# Minibinder substitutions against a SpoIIAA-like protein from Zunongwangia

Target, the SpoIIAA-like protein: MNLIKFKDFQLKFAPTFMQLEIFHEGHYGVEDYKECLRLKLDVYGDKKIGIVVRRINAEDRYSFDPMLLLSGNKSIEKHANWVVLVSDKFSDKLNLKFVQIFTSLYCLSFADYNEALAFINSGSLPVL

Starting design, a 64-residue minibinder: NRLVDLKRALRVQSILQKVEYENEGPNEPPELKRLRQKAEDYIAAGKYKASYDLLVENGILEPD

Predicted starting complex, target first:
């Protein structure tokens, strides 16, 4: 399974990370989280992986519900060890700050996708 | 306490994303844009109470 496309985003499955790519306006809520978790379990099982969150178009009005951190934070730590955000959007960086506060995930952000991939491939991210 | 401040900061971020989504563009009212940006800057600086109070004072967020 290489790619699954939803209405507003798509998931790509690499060996050590799952990549969420935003290509439309929308809102990521609890049902999106549940489906992404189901697919993570289907593809990776109980293996801890990285999560890459990437905007294809900086102009798309796509938001993430930060209140998910109150209900789901312990669950994500069982399935992921790091998050890399690829976005110039200030609200995404604030959401990542909250991920860093509410979870033990290692969090980084990049403006440039190729720079983010080079960093991921360098082996500098934690393997847990 | 710290958890109360963090929950308030999450409420701030939730509504700021909604405001951004509904109003971002060349026609966004300048006063709303400045308010949104100031609240975001407070959050980035860890000034969660200041951000919360700003939005409550301006009627953007209902107090808890």
């Amino acid at each position: 399974m290489n790619l699954i496309k939803f209405k507003d985003f798509q998931l790509k499955f690499a060996p050590t990370f799952m990549q969420l790519e935003i290509f439309h306006e929308g809102h990521y809520g609890v049902e999106d989280y549940k489906e992404c978790l189901r697919l993570k379990l289907d593809v990776y099982g109980d293996k801890k992986i990285g999560i890459v969150v990437r905007r294809i178009n900086a102009e798309d009005r796509y938001s993430f519900d930060p209140m998910l951190l109150l209900s789901g934070n312990k669950s994500i730590e069982k399935h992921a060890n790091w998050v890399v955000l690829v976005s110039d959007k200030f609200s995404d960086k604030l959401n990542l700050k909250f991920v860093q506060i509410f979870t033990s995930l290692y969090c980084l952000s990049f403006a440039d996708y190729n720079e983010a991939l080079a960093f991921i491939n360098s082996g500098s991210l934690p393997v847990l | 306490n710290r958890l109360v401040d963090l929950k308030r900061a999450l409420r701030v971020q939730s509504i700021l994303q909604k405001v951004e989504y509904e109003n971002e563009g060349p026609n966004e009212p300048p006063e709303l844009k400045r308010l949104r940006q100031k609240a975001e800057d407070y959050i980035a600086a860890g000034k969660y109470k200041a951000s919360y109070d700003l939005l409550v004072e301006n009627g953007i967020l209902e107090p808890d």

The target site combined a largely hydrophobic helical surface, including Pro66, Leu70, Phe90, Leu94, Phe98, Ile101 and Phe102, with a more polar loop from Arg61 to Asp65. The binder laid helix 1 across both, while helix 2 met the target around Phe90 and Leu94. All structures and binding outcomes here were computed, and none was measured.

## The hydrophobic surface and its rim

The first step combined Q13A, E40D and A44E, and binding was expected to be weaker than the starting design's. Ala13 kept the packing of the binder's Gln13 but lost its hydrogen bond to the target's Ser91 backbone. The shorter Asp40 still touched target Phe90 but no longer Leu94, while Glu44 gained a salt bridge to target Lys97. The losses may have outweighed that gain, though no substitution was tested alone.

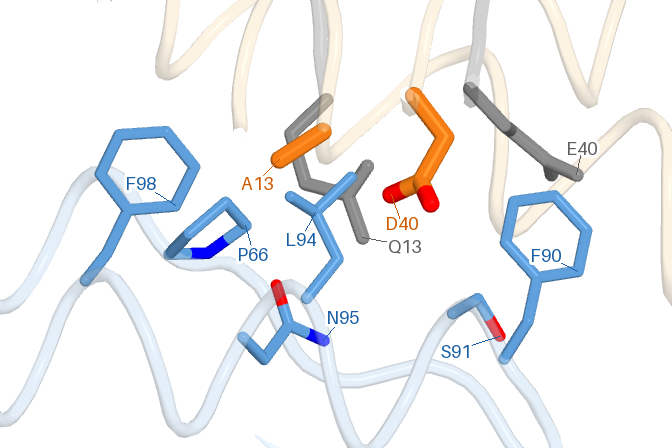
Q13A and E40D near target Phe90, Ser91 and Leu94, with old side chains gray, new ones orange and target residues blue. Here and below, any dashes link polar atoms that lie close in one sampled model; a bond that most other predictions lack is treated as absent in the text.

Step 2 made L10M, and predicted binding deteriorated. The binder's Leu10 had sat among target Pro66, Leu70, Phe98 and Phe102. Methionine is also hydrophobic, though more flexible, but the variant had no reliable pose from which to explain the decline.

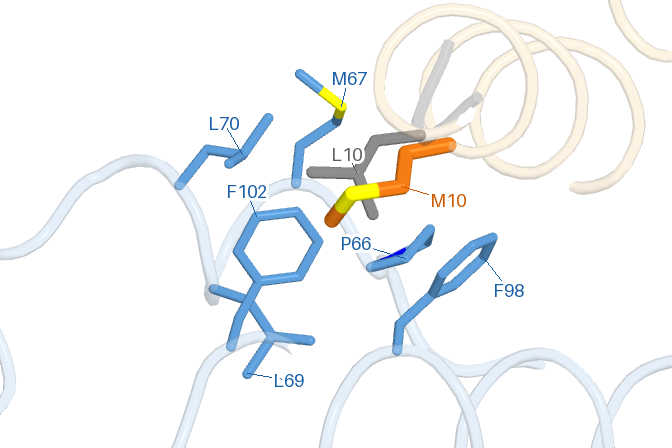
L10M among target Pro66, Leu70, Phe98 and Phe102.

Once A9M was in the sequence, modelled affinity was far lower. The binder's Ala9 had rested against target Phe98. The variant could not be placed with confidence, perhaps because a longer side chain had no room there.

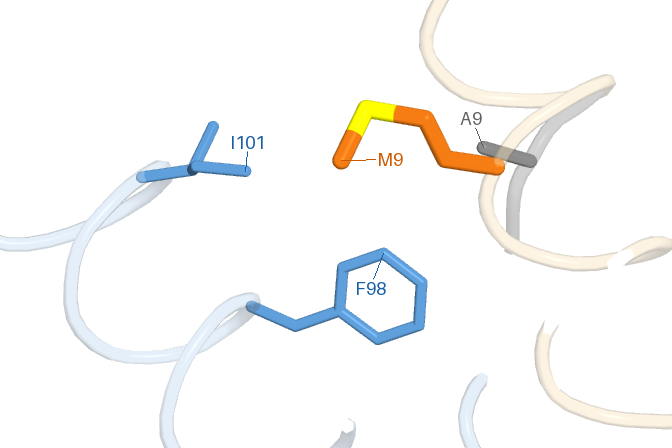
A9M beside target Phe98 and Ile101.

Y48S was predicted to be strongly unfavorable. Tyr48, on binder helix 3, had only grazed target Lys97 and Ile101, yet serine left the binding pose uncertain. Such light contact did not explain so large an effect.

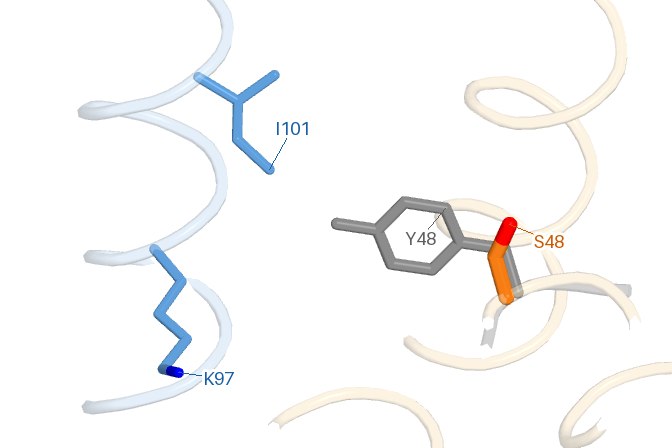
Y48S near target Lys97 and Ile101.

## The Arg61 loop and the helical face

For the Y21Q variant, binding was expected to be much weaker than that of the best design so far, still the starting sequence. The binder's Tyr21 had packed against target Arg61 and hydrogen-bonded to it through its own backbone. Glutamine gave no dependable pose. It could in principle make the same backbone bond, so the missing nonpolar surface was a likelier cause.

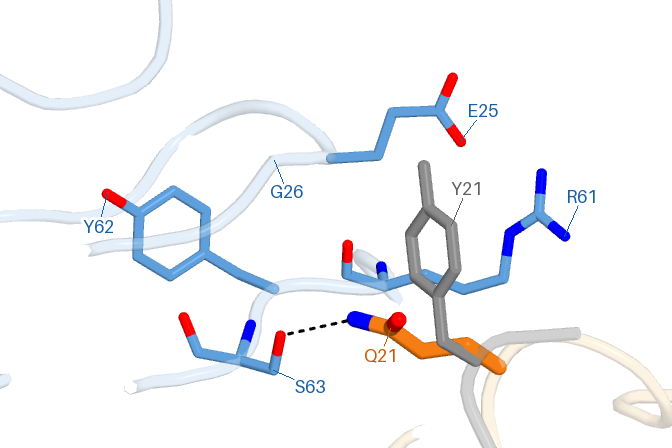
Y21Q near target Glu25, Arg61 and Ser63.

With Y48W, predicted binding fell sharply. The larger ring on helix 3, near target Lys97 and Ile101, left the complex poorly defined, as serine had. Tyrosine's particular shape may have supported the binder's own fold.

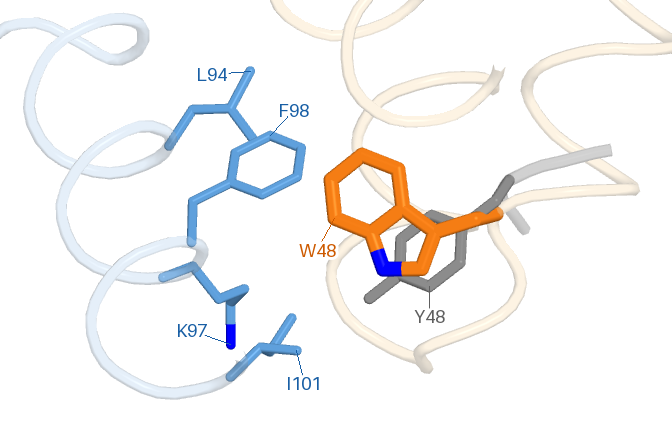
Y48W near target Lys97, Phe98 and Ile101.

Once Q17R, D41E and Y48A were introduced together, computed affinity was far lower. The binder's Gln17 had packed on target Ser63 and hydrogen-bonded to Asn95 and the Phe64 backbone, whereas Asp41 had merely brushed target Phe90. No convincing pose emerged. Losing either the Gln17 amide or the Tyr48 ring could have been responsible.

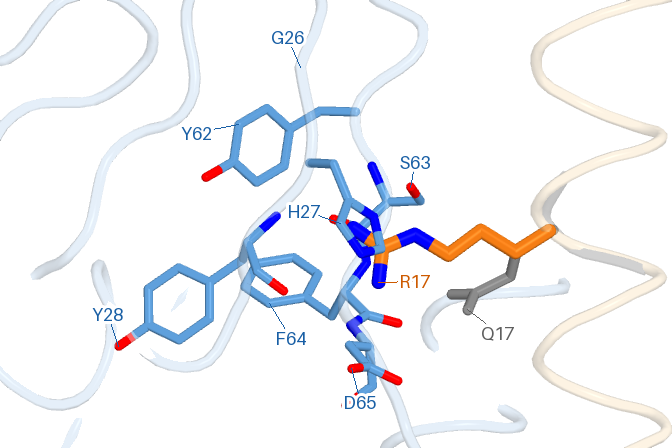
Q17R near target His27, Ser63 and Phe64, with the variant laid onto the earlier design's pose.

Y21D was modelled as strongly unfavorable. An aspartate on the binder might have paired with target Arg61, but the variant found no settled position. As with glutamine, a polar group seemed a poor replacement for the ring's packing surface.

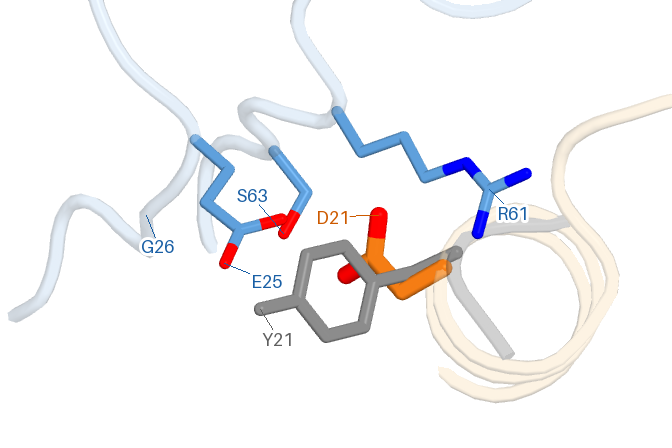
Y21D near target Glu25 and Arg61, with the variant overlaid on the earlier design's pose.

For A9P, the expectation was much weaker binding than that of the best design so far. The alanine's contact with target Phe98 gave way to an uncertain pose. Proline lacks a backbone amide hydrogen and probably disturbed binder helix 1.

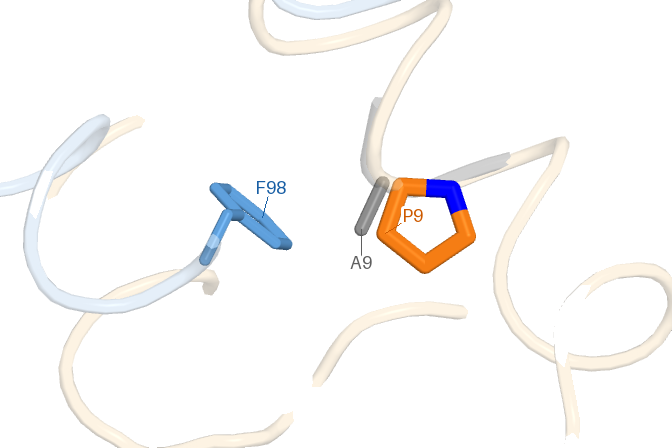
A9P beside target Phe98.

Step 10 made L10Y, and predicted binding deteriorated steeply. The variant could not be docked reliably. A rigid ring with a polar hydroxyl may have fitted badly where the binder's leucine had nestled between target Pro66, Leu70, Phe98 and Phe102.

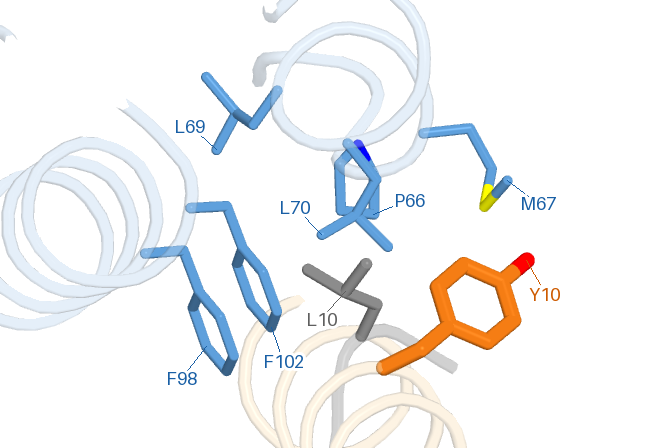
L10Y among target Pro66, Leu70, Phe98 and Phe102.

## Around Phe98 and Lys97, and the binder's flanks

Once L10M, E40Q and G46D were in the sequence, predicted affinity was far higher, and this became the best design so far. Met10 kept the leucine's contacts and also reached target Leu69. Gln40 packed on target Phe90 and Leu94 as glutamate had, without bringing a charge to those nonpolar residues. In a binder loop, Asp46 formed a salt bridge to target Lys97, where glycine had made no lasting contact. The binder's Gln13 also gained a further hydrogen bond to target Ser91.

L10M alone had lowered predicted binding, so the gain presumably depended on one or both of its companions. All three were carried forward.

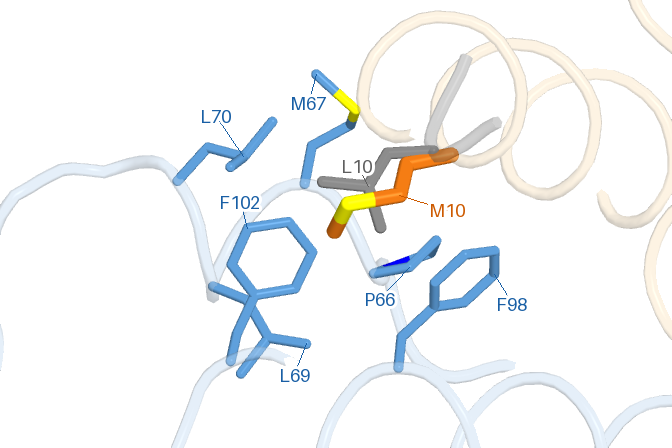
L10M among target Pro66, Leu69, Leu70, Phe98 and Phe102.

A9W was predicted to be strongly unfavorable, and the complex became ill defined. Together with methionine, tryptophan suggested that the gap between binder helix 1 and target Phe98 was too tight for a large side chain, even a hydrophobic one.

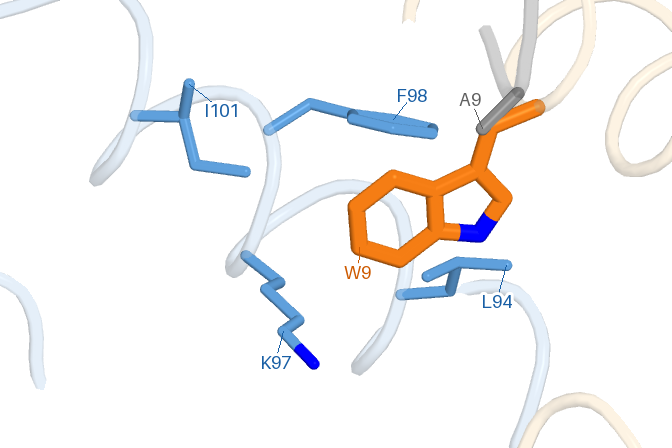
A9W near target Leu94, Phe98 and Ile101.

For the Q17I variant, binding was expected to be far weaker than that of the best design so far. The binder's Gln17 had been hydrogen-bonding to target Ser91, Asn95 and the Phe64 backbone. Isoleucine's side chain can make none of these bonds, which may be why no trustworthy pose remained.

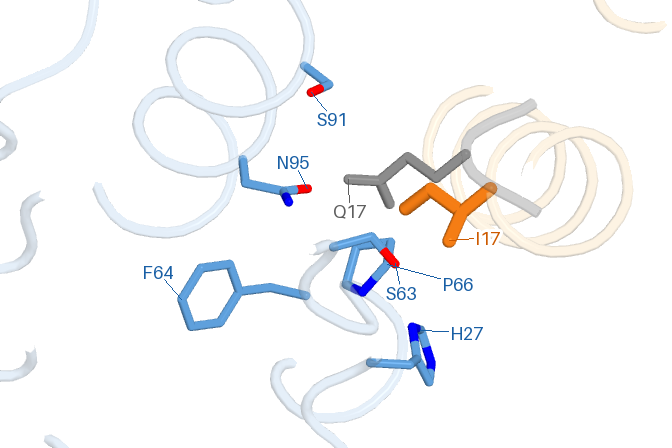
Q17I near target Ser63, Phe64, Ser91 and Asn95.

With M10R, modelled binding dropped heavily. The binder's Met10 had lain in the nonpolar pocket lined by target Leu69, Leu70, Phe98 and Phe102. Burying arginine's charge there would probably be costly, and the variant's placement was unresolved.

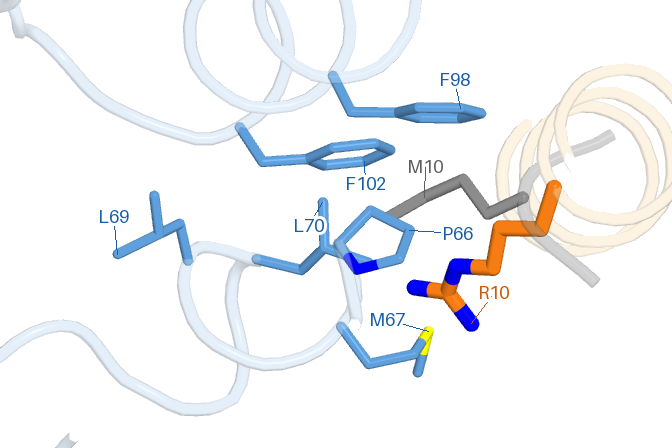
M10R among target Leu69, Leu70, Phe98 and Phe102.

Once P63A was made, computed affinity was lower. Neither proline nor alanine in the binder's C-terminal tail held any steady contact with the target, so the interface offered no explanation.

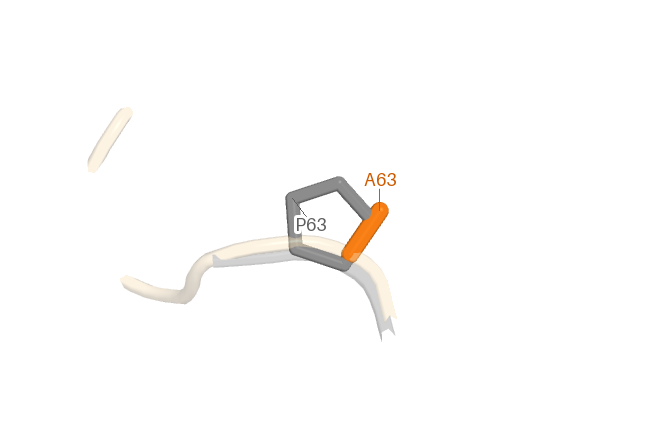
P63A, with no target residue close enough to be drawn.

## The target loop from Arg61 to Asp65

S14K was predicted to be favorable and was kept in the best design so far. The binder's Ser14 had hydrogen-bonded to target Asp65 and packed on Pro66. Lysine gave up the Pro66 contact but lay against Asp65 and formed a salt bridge with it, a charge pairing that plausibly supplied the gain. The binder's Tyr21 also picked up a hydrogen bond to the target's Glu25 backbone.

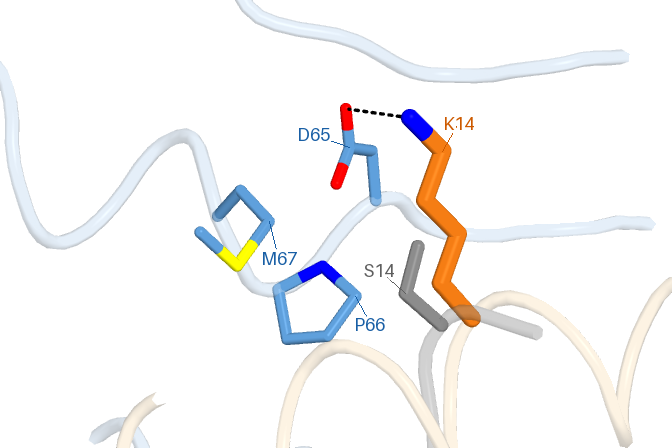
S14K beside target Asp65, Pro66 and Met67.

For Q17F, I43L and D46S together, binding was expected to be much weaker than that of the best design so far. Phe17 packed on target His27, Arg61, Tyr62 and Ser63 but lost the glutamine's hydrogen bonds to Phe64 and Asn95. Leu43, on helix 2, exchanged target Phe98 for Phe90, and Ser46 lost the salt bridge to target Lys97. The binder's Gln13 also lost a hydrogen bond to target Ser91 and its packing on Phe98. New packing apparently could not make up for these losses, although blame could not be assigned to one substitution.

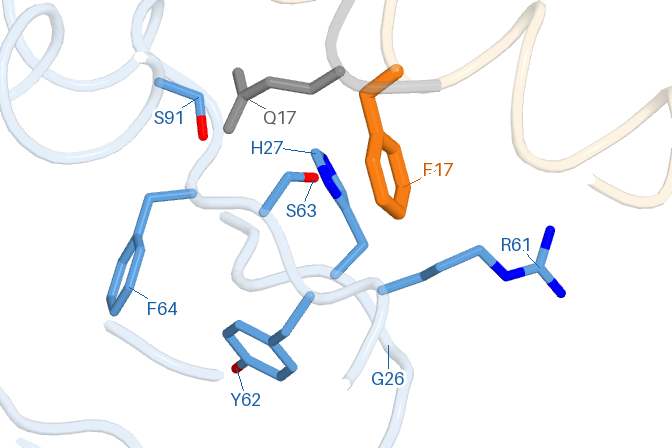
Q17F near target His27, Arg61, Tyr62 and Ser63.

Step 18 made Y21L, and predicted binding improved, so it was retained. The binder's Tyr21 had packed on target Glu25 and Arg61 and hydrogen-bonded to the Glu25 backbone. Leucine dropped the Glu25 contacts and settled along target Arg61, Tyr62 and Ser63. Set beside the earlier glutamine and aspartate variants, this suggested that nonpolar packing mattered here and an aromatic ring was not required.

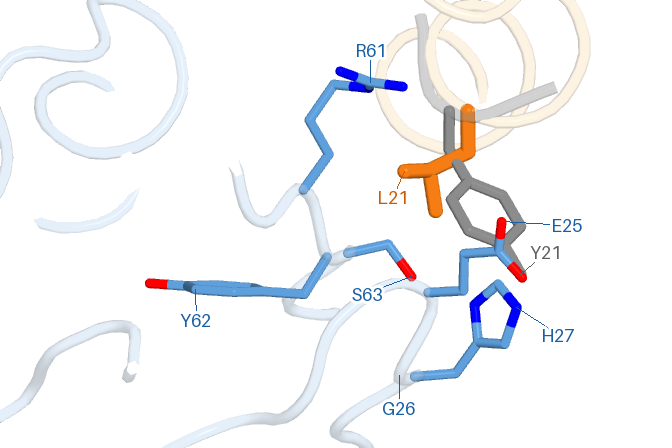
Y21L near target Glu25, Arg61, Tyr62 and Ser63.

## What the target wants from a binder

The best design overall carried L10M, S14K, Y21L, E40Q and G46D. It had a confidently modelled interface and was predicted to bind far better than the starting design.

Final design: NRLVDLKRAMRVQKILQKVELENEGPNEPPELKRLRQKAQDYIAADKYKASYDLLVENGILEPD

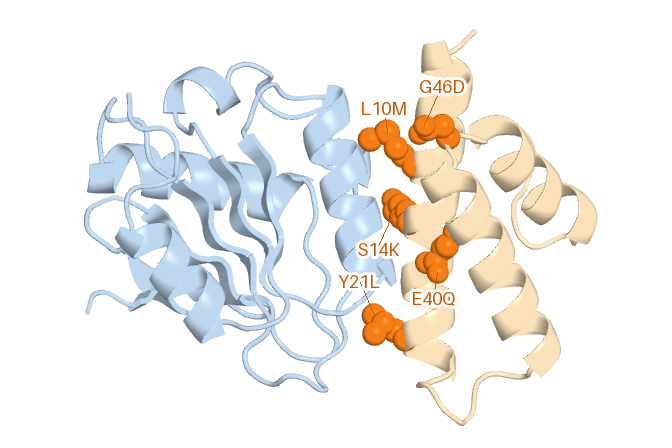
The whole final complex, with the target pale blue, the binder pale orange and side chains that differ from the start as orange spheres.

The predictions favored an uncharged, nonaromatic hydrophobe at binder position 10, in the pocket formed by target Pro66, Leu70, Phe98 and Phe102, with methionine preferred only in company with Gln40 and Asp46. They favored keeping Ala9 small against target Phe98. The binder's Leu6 and Ile43 supplied further nonpolar packing.

Polar contacts accompanied that core. The predictions favored keeping the binder's Gln17, and less certainly Gln13, for hydrogen bonds to the target's Phe64 backbone, Ser91 and Asn95. They also favored Lys14 opposite target Asp65 and Leu21 along the target's Arg61 loop. Asp46 opposite target Lys97 and a neutral Gln40 over target Phe90 and Leu94 were supported only as part of a combination.

The predictions argued against bulk or proline at binder position 9, arginine or tyrosine at 10, hydrophobes at 17, and glutamine or aspartate at 21. They also favored leaving the binder's Tyr48 and Pro63 alone, although these made little or no contact with the target.